Minibinder design review: an ADP-ribosylglycohydrolase family protein from Cyanophyceae

The binder covered a largely helical surface of this cyanobacterial ADP-ribosylglycohydrolase family protein. Several glycines lay among hydrophobic side chains there, and the site also took in charged residues and the start of the target chain. The binder was a 63-residue minibinder with three helices. All structures and binding outcomes described here were computed predictions, and none was measured in an assay.

Target sequence: MRILPLVYNYKNVEFPELIQQVHDCSCITHGHLRSQMACGIYISIAICLLQGLEVKKAYLQGIENIQQIYSQEKYAGEISRFRKVLGGEIETLPVTRIHAGGYVLDTLEASLWCLLTTNSFAEAVLKAVNLGEDTDTTGAVTGGLAGIYYGIENLPKEWIEVIARKDDIVNLANRLQTAIW

Starting binder sequence: SAIYAILSGIAAALLKDNQGNPEHVELIASFMEELDENADNDDEETEEALTDKLAEIMDIVSS

Each step placed mutations in the reference, meaning the best design up to that point, and was judged against it. Mutations always refer to the binder.

Step 1 introduced A2T and D36K, and the binder was predicted to bind worse. In the first helix, the binder's A2 had rested against target A173, L176 and Q177, of which threonine kept only A173. In the second helix, the binder's D36 had formed a salt bridge with target R2. Lysine still touched that arginine but replaced an attraction with like charges. Either change could have caused the decline, and neither was kept.

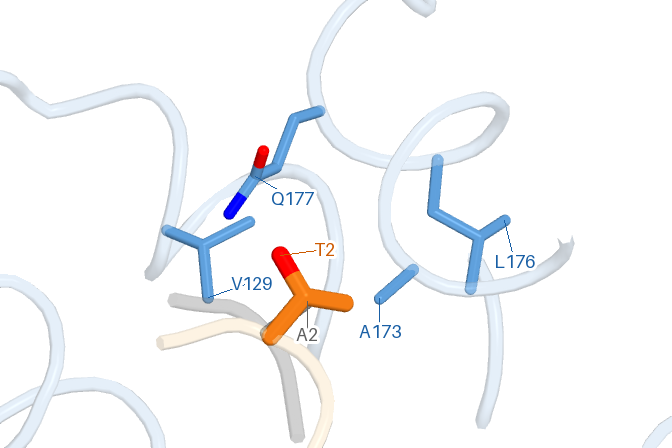
A2T near target V129, A173, L176 and Q177, with the old side chain in gray, the new one in orange and the target's residues in blue. Here and below, any dashes link polar atoms that lie close in one sampled model; the text counts only contacts that most of the models share.

Step 2 tested A5K with E44F, and modelled binding was far weaker than that of the reference. The binder's A5 had fitted against target V125 and G139. Lysine also reached target V129 and formed a salt bridge with target D136, but the binder's I3, S8 and M58 lost contacts. F44, in the binder's third helix, met target V170 as the glutamate had. A long side chain in a space suited to alanine may have cost more than the salt bridge returned.

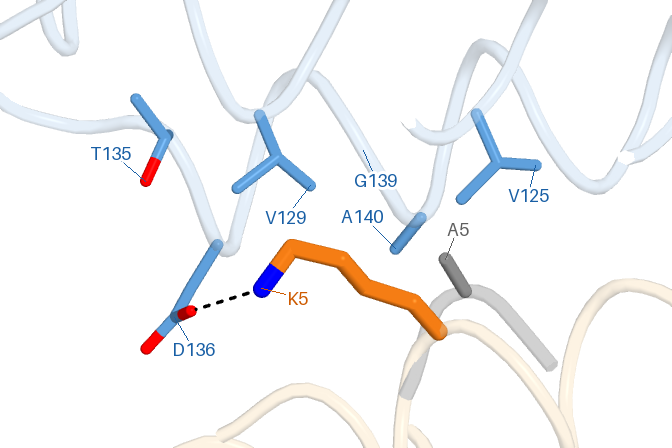
A5K among target V125, V129, D136 and G139.

Carrying A13T and T51W in step 3, the binder was expected to attach much less firmly. Threonine retained the alanine's contacts with target G147, G151, I152 and L155, although its branched side chain is less suited to a helix. Tryptophan stayed on target I169 but exchanged I163 for V162 and K166. The binder's A2, I3 and I6 all lost contacts, suggesting that the added bulk disturbed the seating of the first helix.

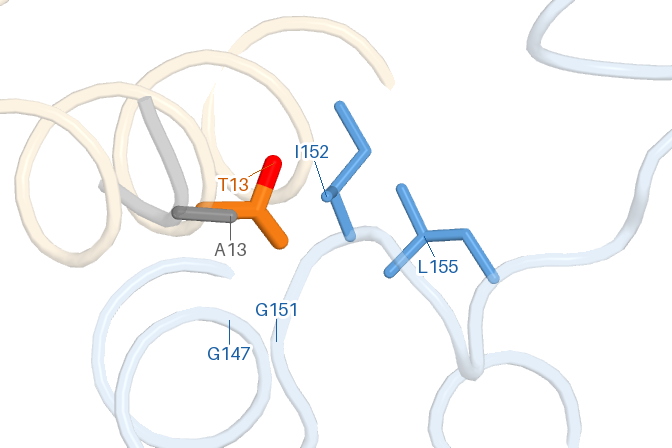
A13T beside target G147, G151, I152 and L155.

In step 4, L7Y and L54P greatly impaired predicted recognition of the target. Tyrosine settled against target I163, which the binder's L7 had only grazed. Proline, however, gave up the hold that the binder's L54 had on that same residue, and the binder shifted on the target. Proline lacks the amide hydrogen needed for helical hydrogen bonding, so distortion of the third helix was a likely cause.

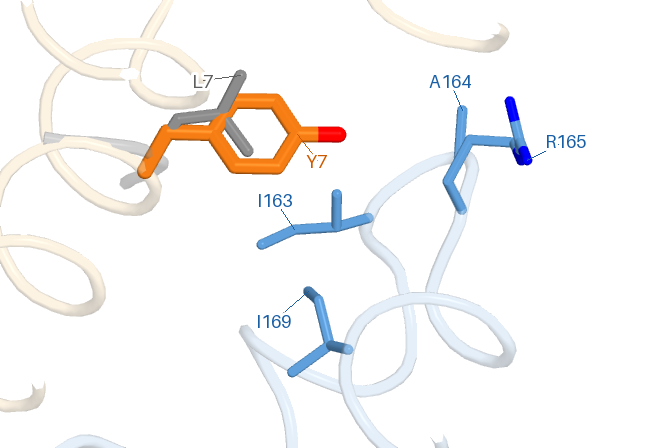
L7Y with target I163, A164, R165 and I169.

The step 5 variant, K16Y with D36R, was computed to be a much poorer binder. The binder's K16 had lain along target L50 and I148 and donated a hydrogen bond to the I148 backbone. Tyrosine kept target L50 and a backbone hydrogen bond to target Y8, but lost I148 altogether. Arginine at binder position 36 touched target M1 and forfeited the salt bridge to R2. Both mutations removed a specific polar interaction, which could explain the size of the drop.

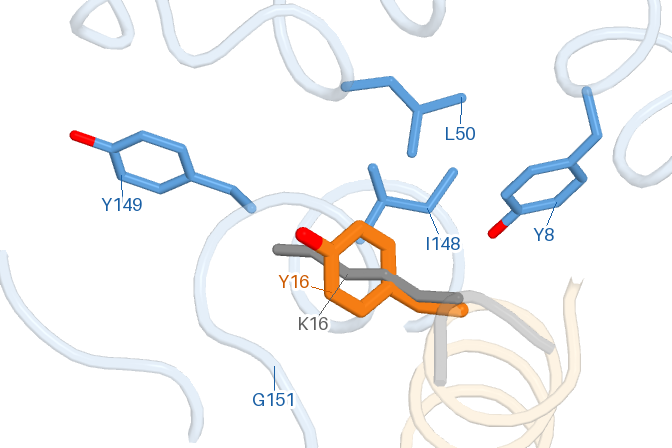
K16Y near target Y8, L50 and I148.

Placed in the reference at step 6, D17W and T51F shifted predicted binding unfavorably. Tryptophan touched target I152, as the aspartate had. Phenylalanine kept the threonine's contacts with target I163 and I169 and added V162 and K166. Meanwhile the binder's A2 and I3 came away from target A173, and its D40 approached the like-charged target D134. As in step 3, a large ring at position 51 came with losses in the first helix that may have outweighed the local gain.

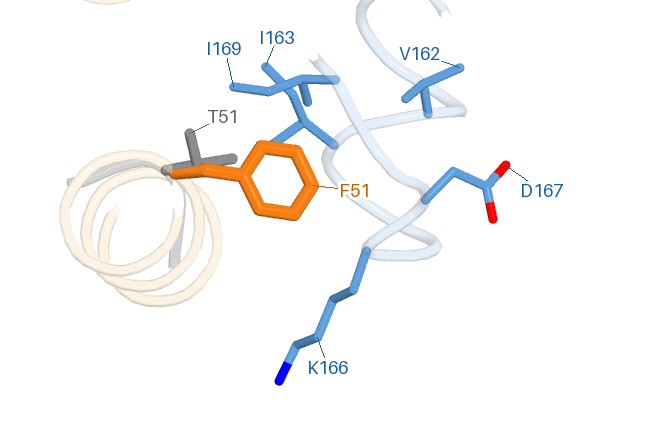
T51F beside target V162, I163, K166 and I169.

With V25S and A39I in place at step 7, the binder was predicted to bind better, and it became the reference. Binder position 25 had no lasting contact with the target as either residue. The binder's A39 had scarcely reached target D136, whereas isoleucine packed against D136 and T137. New hydrogen bonds also joined the binder's S1 to target T135, and its S8 to the backbone of target A140 and G144. Better filling of the space at position 39 was the likelier explanation, though neither mutation was tested alone.

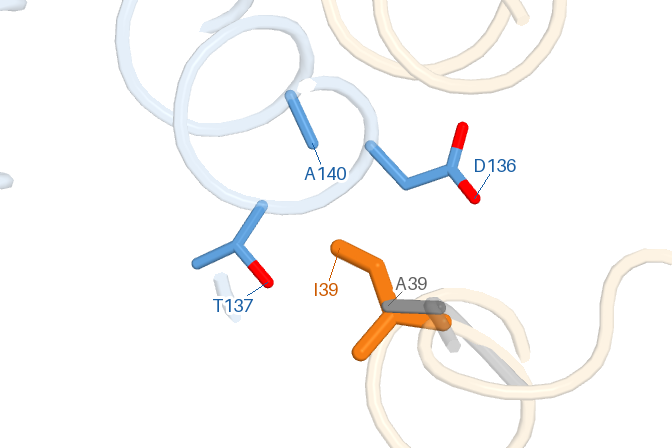
A39I with target D136, T137 and A140.

Step 8 combined S8M and D36A, and computed binding was about on par with the reference, which was retained. Methionine gave up the serine's hydrogen bonds and lay against target M1 and A140. Alanine still touched target M1 and R2 but lost the aspartate's hydrogen bond and salt bridge. Either these polar contacts mattered little or new packing made up for them. Set beside steps 1 and 5, this hinted that position 36 tolerated losing its charge better than reversing it.

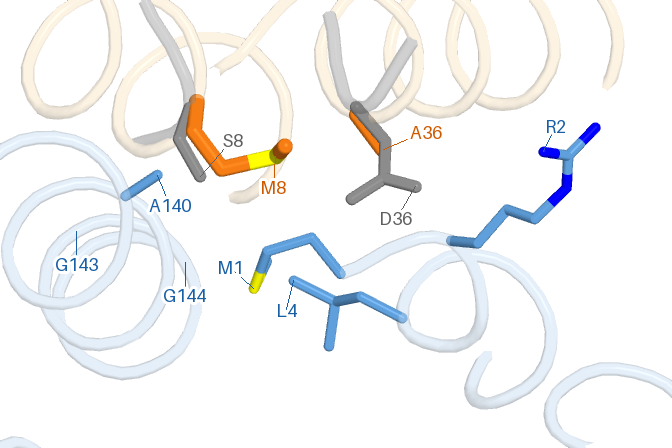
S8M and D36A near target M1, R2, A140 and G144.

Bearing A13Y and L15Y in step 9, the binder was expected to hold the target far less firmly. Binder position 15 kept its contacts with target P5 and Y8. At position 13, tyrosine reached target L155 but lost G147, and the binder's S8 lost its hydrogen bonds to the target backbone. Glycine lets a neighboring helix approach closely, so a ring in place of alanine plausibly propped the first helix away from that surface.

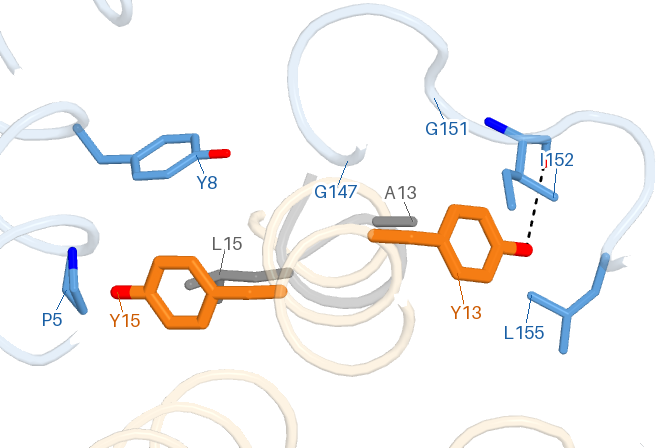
A13Y and L15Y with target P5, Y8, G147, G151, I152 and L155.

In step 10, A2T and I6M impaired recognition according to the prediction. In this reference the binder's A2 lay against target V129, and threonine did the same. Methionine kept the isoleucine's contact with target W159 and added I169. The contacts did not explain the decline.

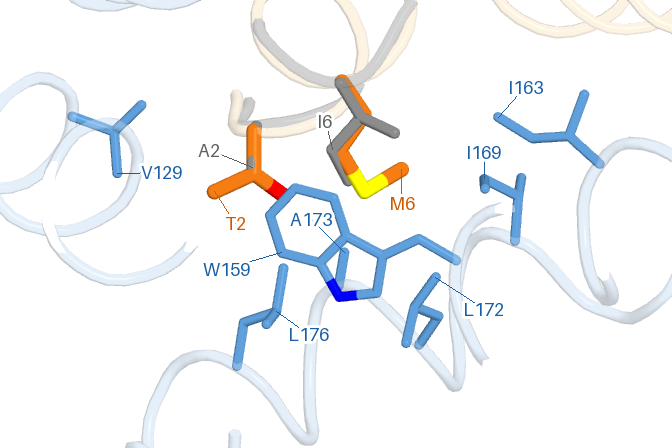
I6M and A2T near target V129, W159 and I169.

Step 11 paired A5S with I6Q, and the computed verdict was a poorer binder. Serine stayed against target V125 and G139 and added a hydrogen bond to the G139 backbone, while glutamine remained on target W159. The binder's S1 lost its bond to target T135, and its I3 left target I169 and A173. Both mutations put polar groups at hydrophobic contacts, where the cost of shedding water may have gone unrepaid.

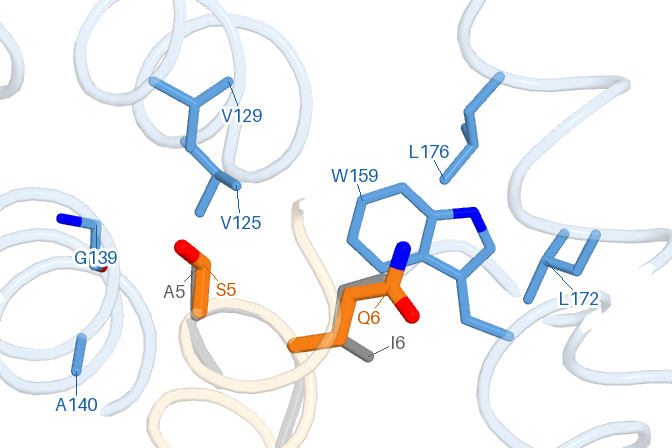
A5S and I6Q among target V125, G139 and W159.

Introduced at step 12, K16Y and Q19K moved modelled binding sharply for the worse. Lysine at binder loop position 19 touched target Y8, as glutamine had. Tyrosine again lost both the packing and the hydrogen bond with target I148, and the binder's E44 and T51 lost contacts too. K16Y had now accompanied a large decline with different partner mutations, which suggested that the lysine's reach to the target backbone mattered.

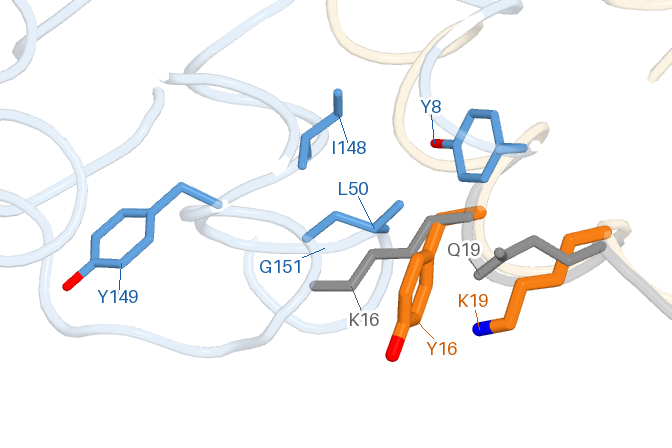
K16Y and Q19K beside target Y8, L50 and I148.

With G9E and A13Q in step 13, the binder was predicted to attach far more weakly. It could not be placed reliably on the target, so no new contacts could be read. The binder's G9 had just brushed target F121, G143, G144, G147 and L155, and its A13 sat one turn along against target G147, G151 and I152. Long polar side chains probably had no room on this closely fitted face.

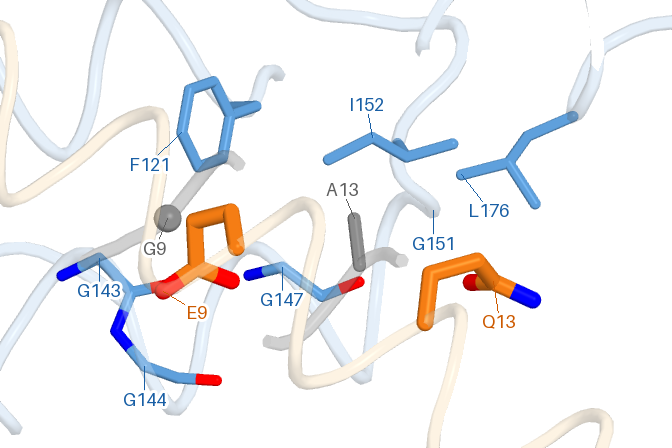
G9E and A13Q with target F121, G143, G144, G147, G151 and I152.

In step 14, I3F and L7F enhanced predicted recognition, and both were carried into a new reference. The binder's I3 had touched target I169, V170 and A173, but phenylalanine there found no stable partner. At position 7, phenylalanine turned a glancing contact with target I163 into steady packing. The binder's E48 and D52 gained salt bridges to target K166, while its S1 and S8 lost hydrogen bonds. Fuller cover of I163 and the new charge pairs may have outweighed the losses, but the mutations' contributions could not be separated.

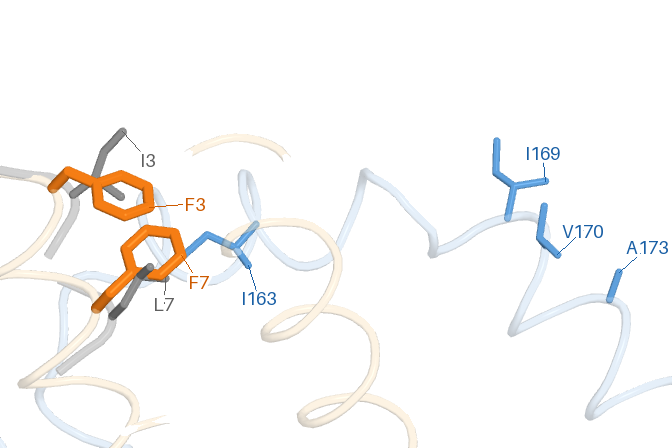
I3F and L7F near target I163, I169, V170 and A173.

The step 15 variant, S8M with E33L, was computed to be a roughly equivalent binder and was not adopted. Methionine touched target A140 just as serine had. Leucine replaced the glutamate's salt bridge to target R2 with simple packing, and the binder's L15 lost target P5. That bridge appeared dispensable, perhaps because the binder's D36 still paired with the arginine.

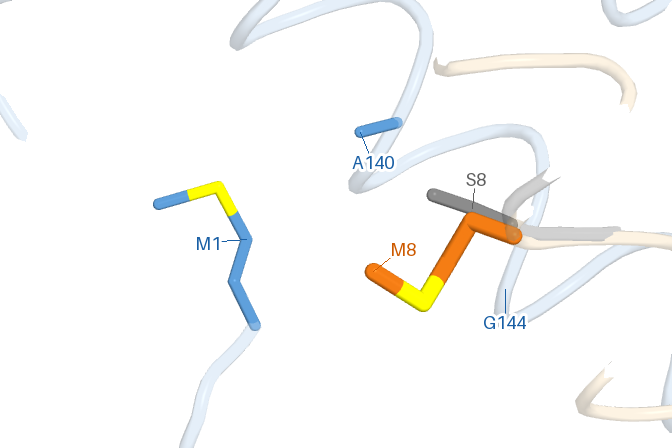
S8M beside target M1, A140 and G144.

Placed in the reference at step 16, E33L and E56D left predicted binding about where it was, and neither was kept. Leucine again rested on target R2 without a salt bridge, and binder position 56 made no persistent contact before or after. The binder's E48 lost its bridge to target K166 at no evident cost, consistent with exposed charge pairs often contributing little.

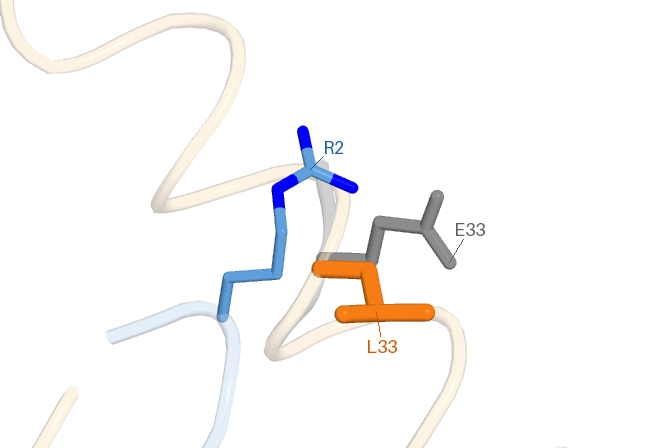
E33L with target R2.

With S8M and E56D in step 17, the binder was expected to bind about the same, so the reference stood. Methionine again preserved the contact with target A140. This time the binder's D56 formed a salt bridge to target K166 as its E48 and D52 lost theirs, and its F3 and F7 reached target I169. The acidic residues of the third helix seemed able to stand in for one another.

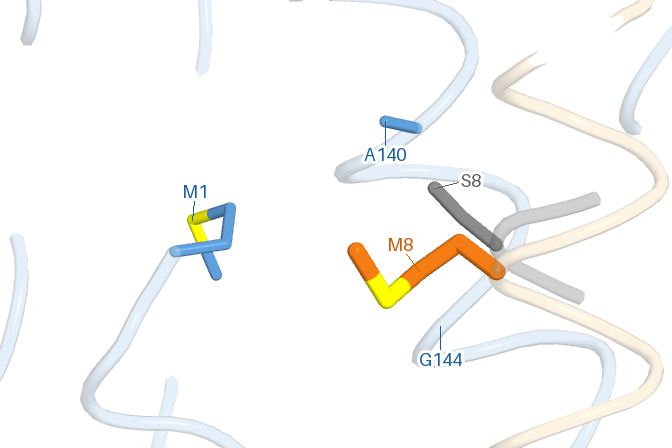
S8M near target M1, A140 and G144.

The best design overall came from step 14 and carried I3F, L7F, V25S and A39I. It was predicted to bind far better than the starting design, with a confidently modelled interface.

Final binder sequence: SAFYAIFSGIAAALLKDNQGNPEHSELIASFMEELDENIDNDDEETEEALTDKLAEIMDIVSS

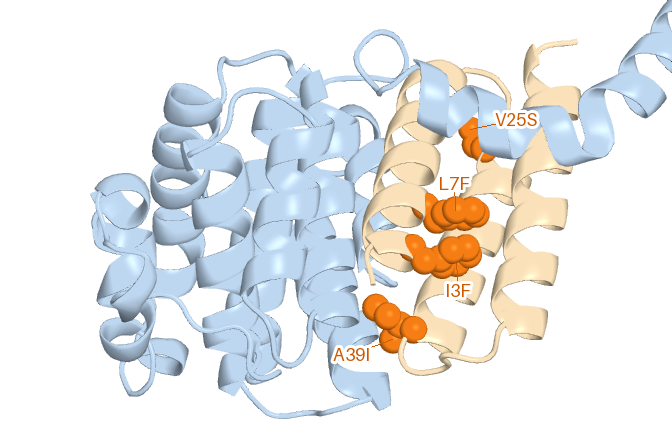
The whole final complex, with the target in pale blue, the binder in pale orange and the side chains that differ from the start as orange spheres.

The predictions favored a first helix lying close against the target's glycine-rich surface, with small residues at binder positions 5, 9, 12 and 13. Hydrophobic side chains flanked these, with binder I6 on target W159, I10 on target L155 and I160, and L15 on target P5 and Y8. Lysine was favored at position 16, where it reached the backbone of target I148. The predicted gains came with phenylalanine at position 7, which joined binder L54 and A55 around target I163, and with isoleucine at position 39 against target D136, although each arrived with a second mutation.

Acidic binder residues suited target R2 and K166, but individual salt bridges appeared replaceable, and positions 8, 33 and 56 tolerated the substitutions tried. On the evidence of paired mutations, the predictions argued against enlarging positions 2, 5, 9 or 13, replacing the binder's I6 with methionine or glutamine, or putting tyrosine at 16, a positive charge at 36, a large aromatic ring at 51 or proline at 54.